# Mutating a minibinder against an MmcQ/YjbR family protein

The target is an MmcQ/YjbR family DNA-binding protein from Actinomycetes.

Target sequence: MTPEQVREFALAMPEAVEQETWGHPTFRVRDRIFASTSADGVVAIIRASKEDQAELMAADPETYDPADYFGRYGWVRAQLASADPDEIRELVVEGWRRAAPKRLVARYDGTPARTPGR

Starting binder sequence: QLEELFRNGSLATAASGVLYELDAKGGAEEVFDRLEEIVEDEEEAEEIAAFLELVLDDAEDSEEERRKARRYRRALRRFRRRLRRRR

Predicted structure:
């Protein structure tokens, strides 16, 4: 798959924006990064959970590994040359859920936002 | 070593270097004093600190790790305020 596909998946999310940071694309919701692609387009780094990271690495260790030192917080590095676009799309959506406000996530899922005190 | 990571890396590489130094120094303010000295672009330094706050928000392992993450996030927020004052 390509970095342009990652961009497409990220920008399909509600309120997602692209911002160049340190010479490469980052994808944000309310200024919180949930995905990025490297400047050379070889990898993506995506906000995930340690549980999801472990499952991805077990299933496809050639594609997925921890994102450097902060991978211990669940962030995943994906090799785009071997990545499945459908799997990356799902991972990008989950990264967006972790970054986005709960009310925005509820609207995306079709779940009504909870009224305070309810 | 911070200077090299800051100059040659992506956001992820630079942030990893800062986090490594925080772990090595127990979250001491001297890590940020050095980063502030080598920062030529205040917006880039702000982005490292903001990203690290986001990463540390995901700390889930143990109460010890969560306490460490809270300590580092507090230090990062103080550093970000210092950067804004330089403007």
């Amino acid at each position: 798959m390509t970095p342009e596909q990652v961009r497409e998946f990220a920008l399909a999310m509600p309120e997602a924006v692209e911002q160049e940071t340190w010479g490469h694309p980052t994808f944000r919701v309310r200024d919180r990064i949930f995905a990025s692609t490297s400047a050379d387009g070889v990898v993506a780094i995506i906000r995930a959970s340690k549980e999801d990271q472990a499952e991805l690495m077990a299933a496809d260790p050639e594609t997925y590994d921890p994102a450097d030192y902060f991978g211990r917080y669940g962030w995943v590095r994906a090799q785009l040359a071997s990545a499945d676009p459908d799997e990356i799309r799902e991972l990008v959506v989950e990264g967006w859920r972790r970054a986005a406000p709960k009310r925005l996530v509820a609207r995306y899922d079709g779940t009504p936002a909870r009224t305070p005190g309810r | 070593q911070l200077e090299e990571l800051f100059r040659n890396g992506s956001l992820a590489t630079a942030a990893s270097g800062v986090l490594y130094e925080l772990d090595a120094k127990g979250g001491a303010e001297e890590v940020f004093d050095r980063l502030e000295e080598i920062v030529e672009d205040e917006e880039e330094a702000e982005e490292i600190a903001a990203f690290l706050e986001l990463v540390l928000d995901d700390a889930e392992d143990s109460e010890e790790e969560r306490r460490k993450a809270r300590r580092y996030r507090r230090a990062l927020r103080r550093f970000r305020r210092r950067l804004r004052r330089r403007r």

None of these binders has been made or assayed, so every structure and binding effect is a prediction.

## Step 1: F51R

F51R, in binder helix 4, is predicted to destabilize the complex severely, and the starting design remains the baseline. Binder Phe51 rests against target Ile33, Phe70 and Trp75. The arginine variant cannot be placed reliably on the target, so its contacts are unknown, but burying a charge among those hydrophobic side chains is probably costly.

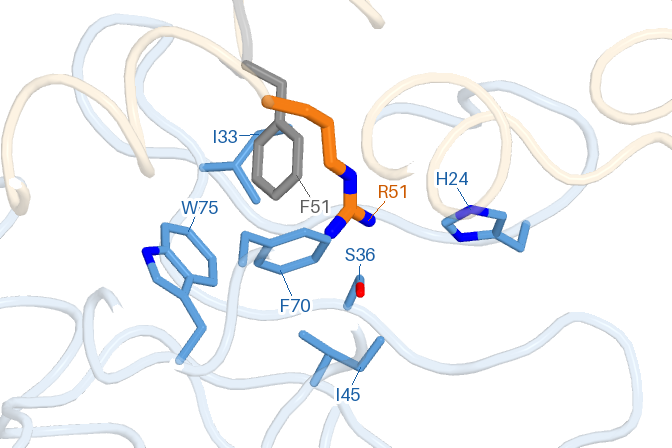
F51R laid onto the baseline pose, with the old side chain gray, the new one orange and target residues, including Ile33, Phe70 and Trp75, blue. Only one of the repeated predictions is pictured each time, with dashes for its possible hydrogen bonds; the text counts only contacts that most of the models share.

## Step 2: F51Y

F51Y is also predicted to destabilize the complex greatly, so binder Phe51 stays. Again the model settles on no dependable arrangement. Tyrosine adds only a hydroxyl to the ring, which suggests that the space beside target Ile33, Phe70 and Trp75 is too tight or too nonpolar even for that.

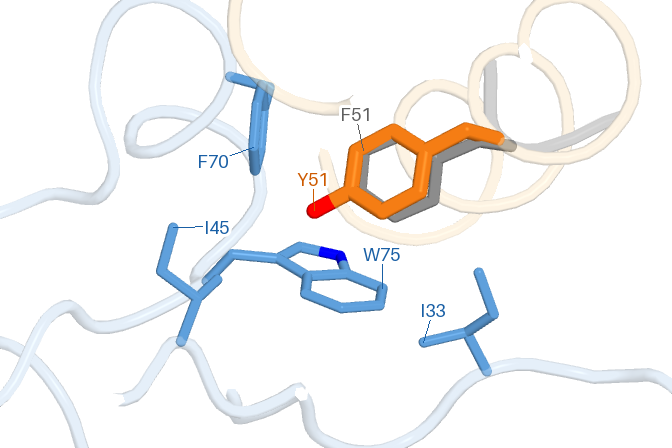
F51Y laid onto the baseline pose, among target Ile33, Ile45, Phe70 and Trp75.

## Step 3: E44R

E44R, in helix 4, is predicted to stabilize the complex and enters the baseline. Both glutamate and arginine lie against target Trp22, with a backbone hydrogen bond to the same residue. These unchanged contacts do not explain the gain, although shedding the negative charge may help.

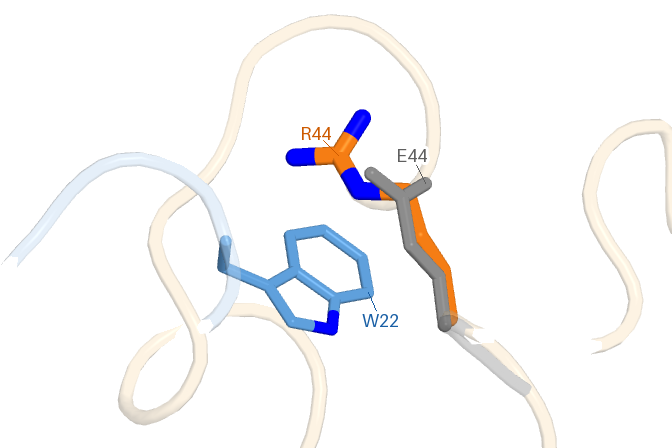
E44R beside target Trp22.

## Step 4: I48L

One helical turn along, I48L is predicted to stabilize the complex and joins E44R in the baseline. Both isomers touch target Trp22, but leucine branches farther from the backbone and may fit the indole ring better; it also generally favors helices. Elsewhere, binder Ser16 gains a hydrogen bond to the backbone of target Phe70, while binder Glu47 meets Trp22 and loses its salt bridge to target Arg28.

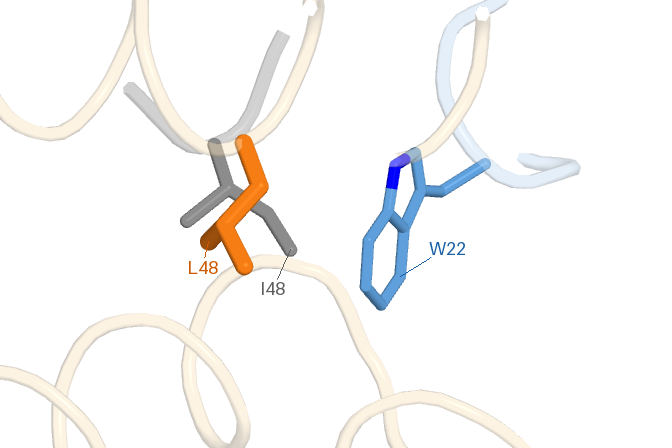
I48L beside target Trp22.

## Step 5: D58W

D58W, late in helix 4, is predicted to destabilize the complex strongly and is dropped. Binder Asp58 forms salt bridges with target Arg47 and Arg98. Tryptophan gives these up to spread across target Arg32, Ile33, Arg47, Tyr73, Trp75 and Ala99, and the contacts of binder helix 2 rearrange. Touching more residues apparently cannot make up for losing an acid in this basic patch.

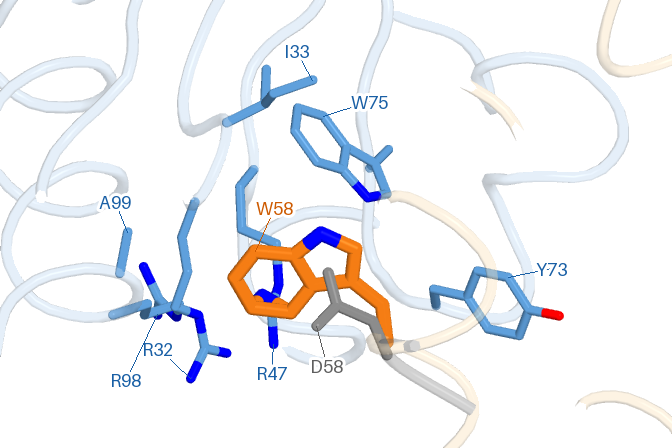
D58W with the baseline binder laid onto the new pose, near target Arg32, Arg47, Trp75 and Arg98.

## Step 6: D23S

In helix 2, D23S is predicted to destabilize the complex sharply, leaving the baseline as it is. Binder Asp23 both leans on target Tyr69 and hydrogen-bonds to it, whereas the shorter serine keeps only the bond. Among other shifts, binder Ser16 loses its packing against Tyr69 and its bond to target Phe70, and binder Asp58 loses its bridge to target Arg98. A hydrogen bond alone seems insufficient here, so aspartate's size or charge probably matters.

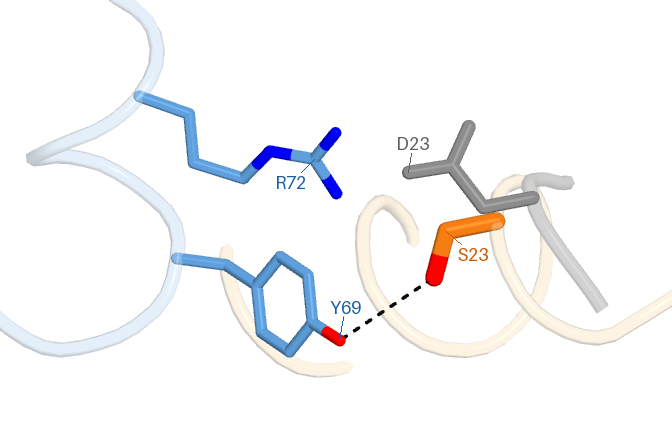
D23S with target Tyr69 and Arg72.

## Step 7: D57E

D57E, in helix 4, is predicted to stabilize the complex and is carried forward with E44R and I48L. Binder Asp57 pairs with target Arg32, and glutamate keeps that salt bridge while adding another to target Arg47. The extra methylene group plausibly lets the same charge reach both arginines.

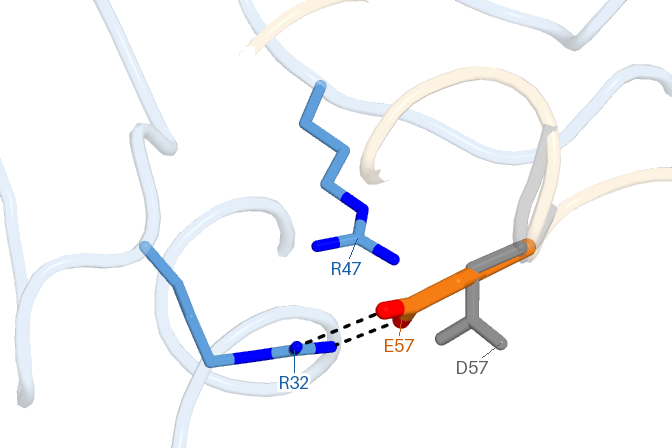
D57E with target Arg32 and Arg47.

## Step 8: L54Q

L54Q, also in helix 4, is predicted to destabilize the complex and is not kept. Binder Leu54 nestles among target Arg32, Ile33, Arg47 and Trp75. Glutamine still touches Arg32 and hydrogen-bonds to the Ile33 backbone, but loses the remaining packing. The bridges from binder Glu57 to target Arg47 and from binder Asp58 to target Arg98 also disappear. Arginines have hydrocarbon stems, which may be why leucine suits this charged neighborhood.

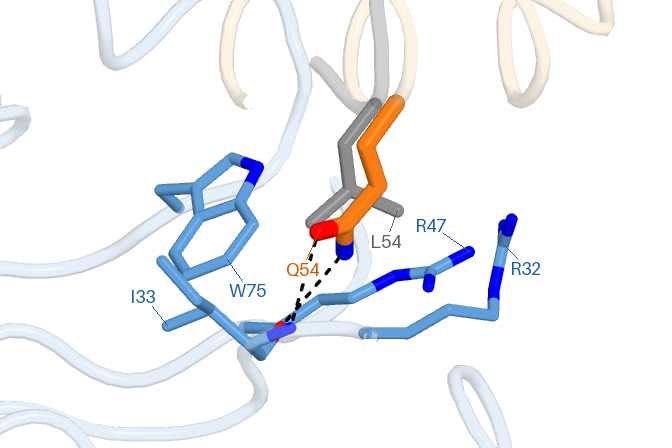
L54Q among target Arg32, Ile33, Arg47 and Trp75.

## Step 9: R44Q

R44Q is predicted to leave stability about the same, and the baseline keeps Arg44. Glutamine preserves both the contact with target Trp22 and the backbone hydrogen bond. A positive charge therefore seems unnecessary at this binder position.

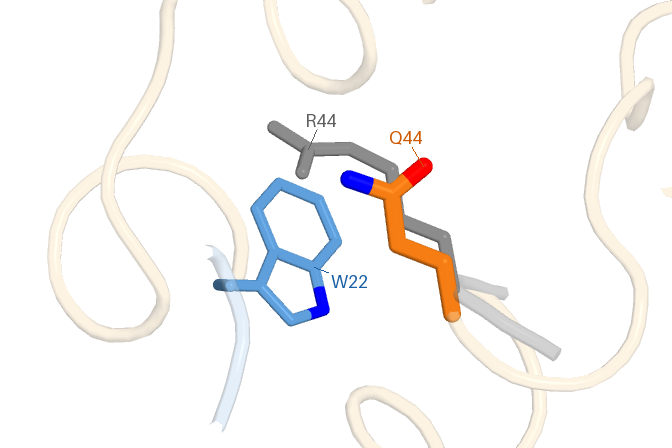
R44Q beside target Trp22.

## Step 10: S10G

S10G, in the loop before helix 2, is predicted to destabilize the complex, so serine stays. Either residue only grazes target Trp22, and the contacts offer no explanation. Glycine may loosen the loop, making the bound shape costlier to hold.

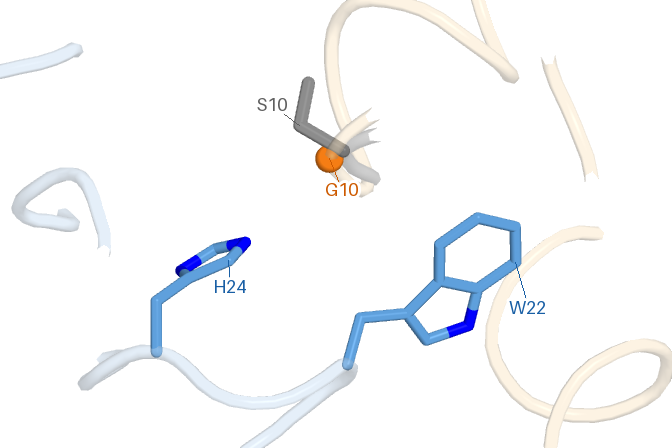
S10G near target Trp22 and His24.

## Step 11: R44Y

Back in helix 4, R44Y is predicted to destabilize the complex and is set aside. Tyrosine keeps arginine's packing and backbone hydrogen bond with target Trp22, and binder Leu11 gains a backbone hydrogen bond to target His24. Nothing in these contacts accounts for the loss; perhaps a rigid ring fits less easily than a flexible chain.

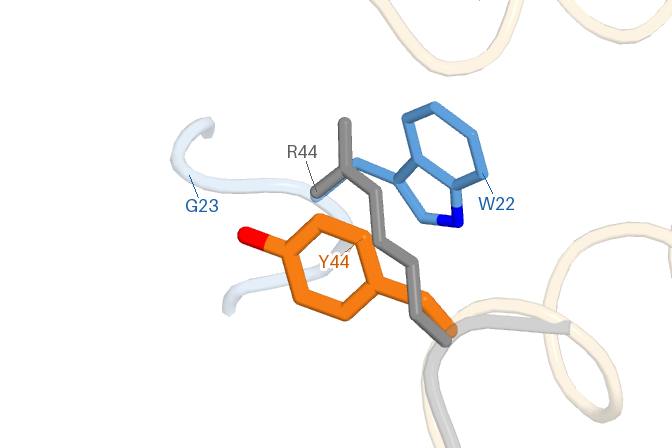
R44Y with target Trp22 and Gly23.

## Step 12: E60D

E60D, in the loop after helix 4, has little predicted effect on stability, and the baseline is unchanged. Binder Glu60 forms a salt bridge with target Arg98, while the shorter aspartate makes no lasting contact with the target. That bridge seems to contribute little, as is common for ion pairs on flexible loops.

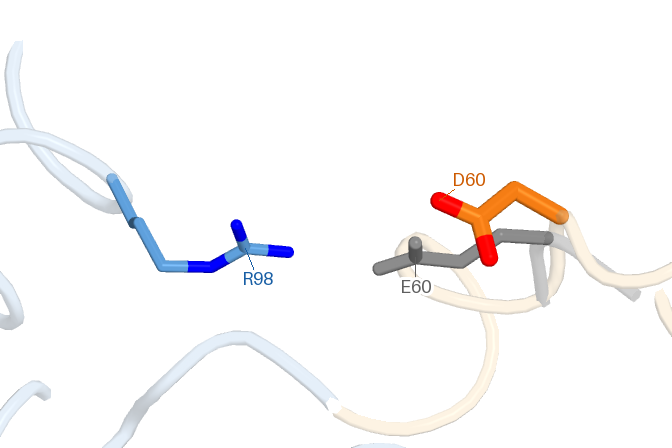
E60D with target Arg98.

## Step 13: L48D

L48D, in helix 4, is predicted to destabilize the complex drastically, so Leu48 remains. Leucine provides a nonpolar surface for target Trp22, and the aspartate variant yields no trustworthy bound structure. Stripping water from a carboxylate to press it against an indole is a likely penalty.

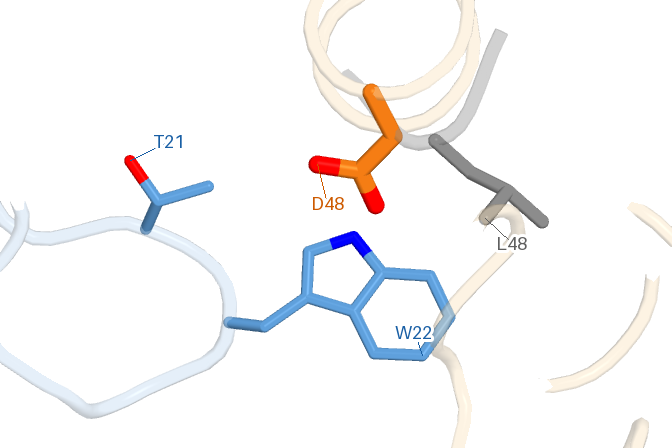
L48D laid onto the baseline pose, beside target Thr21 and Trp22.

## Step 14: R44M

R44M is predicted to be roughly neutral for the complex, and Arg44 again stays. Methionine lies against target Trp22 and retains the backbone hydrogen bond. Arginine, glutamine and methionine all being acceptable suggests that this position favors a long, flexible side chain that is not acidic.

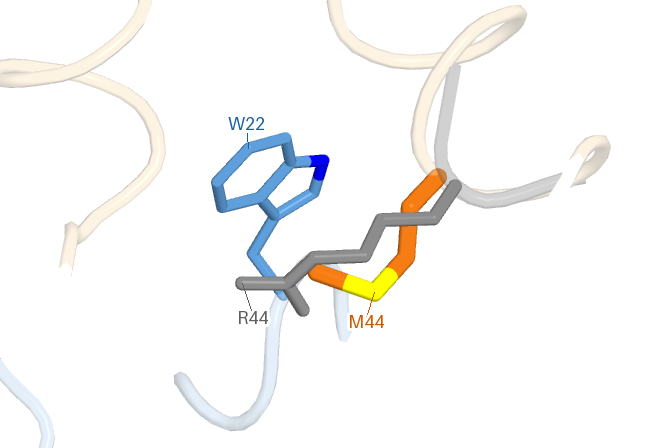
R44M beside target Trp22.

## Step 15: L19Y

In helix 2, L19Y is predicted to destabilize the complex heavily and is discarded. Binder Leu19 fits against target Tyr69, Phe70 and Tyr73. Tyrosine gains a hydrogen bond to Tyr73 but loses touch with Phe70. Binder Ala12 and Ser16 lose Phe70 too, although new contacts appear, including a salt bridge from binder Asp23 to target Arg72. The larger ring probably changes how the helix sits on this aromatic surface.

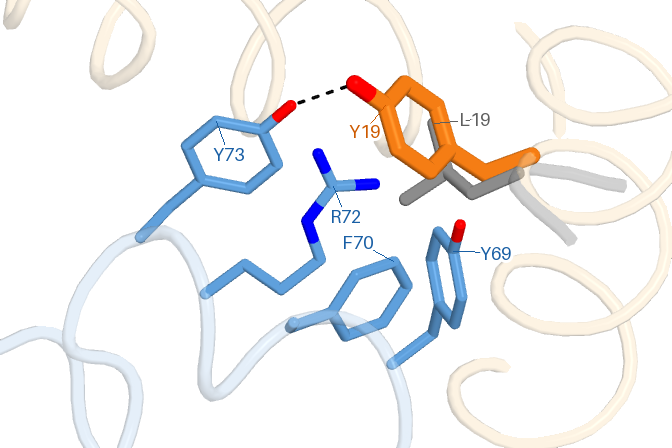
L19Y among target Tyr69, Phe70, Arg72 and Tyr73.

## Step 16: Y20R

At the next binder position, Y20R is predicted to make essentially no difference to stability, so the baseline retains Tyr20. Both side chains rest on target Tyr69, though binder Leu19 loses contact with target Tyr73 in the variant. An aromatic ring appears dispensable at position 20.

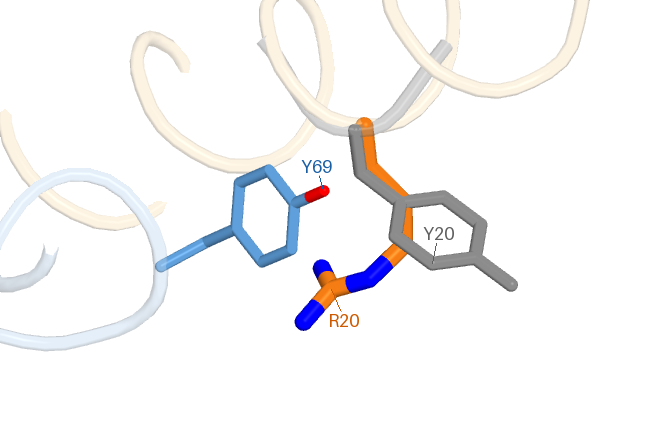
Y20R beside target Tyr69.

## Step 17: V55M

V55M, in helix 4, is predicted to destabilize the complex by a wide margin and is not adopted. Binder Val55 touches target Phe70, Tyr73 and Trp75, and methionine loses Trp75 despite its greater length. Among wider changes, binder Leu19 parts from Phe70, binder Glu57 loses its bridge to target Arg47, and binder Lys68 comes near the like charge of target Arg72. The longer side chain may wedge the surfaces out of alignment.

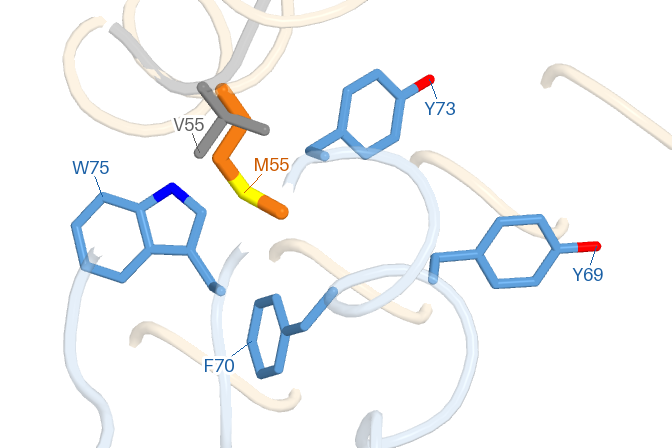
V55M among target Tyr69, Phe70, Tyr73 and Trp75.

## The final design

The best design of the series carries E44R, I48L and D57E, and its complex is predicted to be far more stable than the starting one.

Final binder sequence: QLEELFRNGSLATAASGVLYELDAKGGAEEVFDRLEEIVEDEERAEELAAFLELVLEDAEDSEEERRKARRYRRALRRFRRRLRRRR

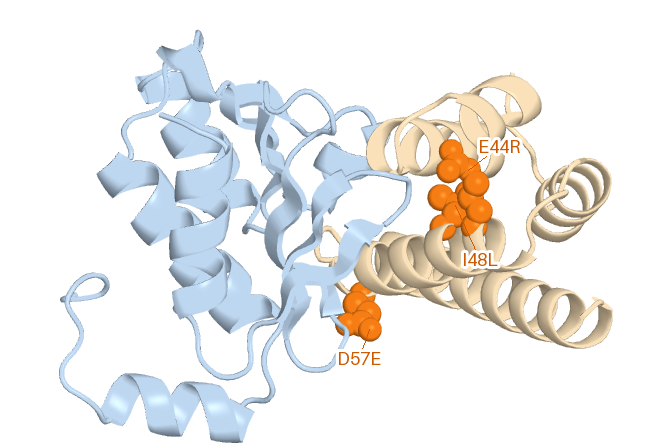
The whole final complex, with the target pale blue, the binder pale orange and the side chains changed by E44R, I48L and D57E as orange spheres.

## What this target wants from a binder

The predictions favor closely fitted nonpolar side chains from helices 2 and 4 against target Tyr69, Phe70, Tyr73 and Trp75. Binder Leu19, Phe51, Leu54 and Val55 supply them. Extra bulk at 19 or 55 and polar or charged groups at 51 or 54 are disfavored, even where they bring a new hydrogen bond. Beside target Tyr69, aspartate is much preferred to serine at binder position 23.

Around target Trp22, the models favor leucine at binder position 48 and a flexible side chain such as arginine, glutamine or methionine at 44. They argue against acids at either position, tyrosine at 44 and glycine at loop position 10.

For target Arg32, Arg47 and Arg98, the predictions favor acids with suitable reach: glutamate at binder position 57, and aspartate rather than a bulky aromatic at 58. Binder positions 20 and 60 look more forgiving, though each is judged from a single substitution.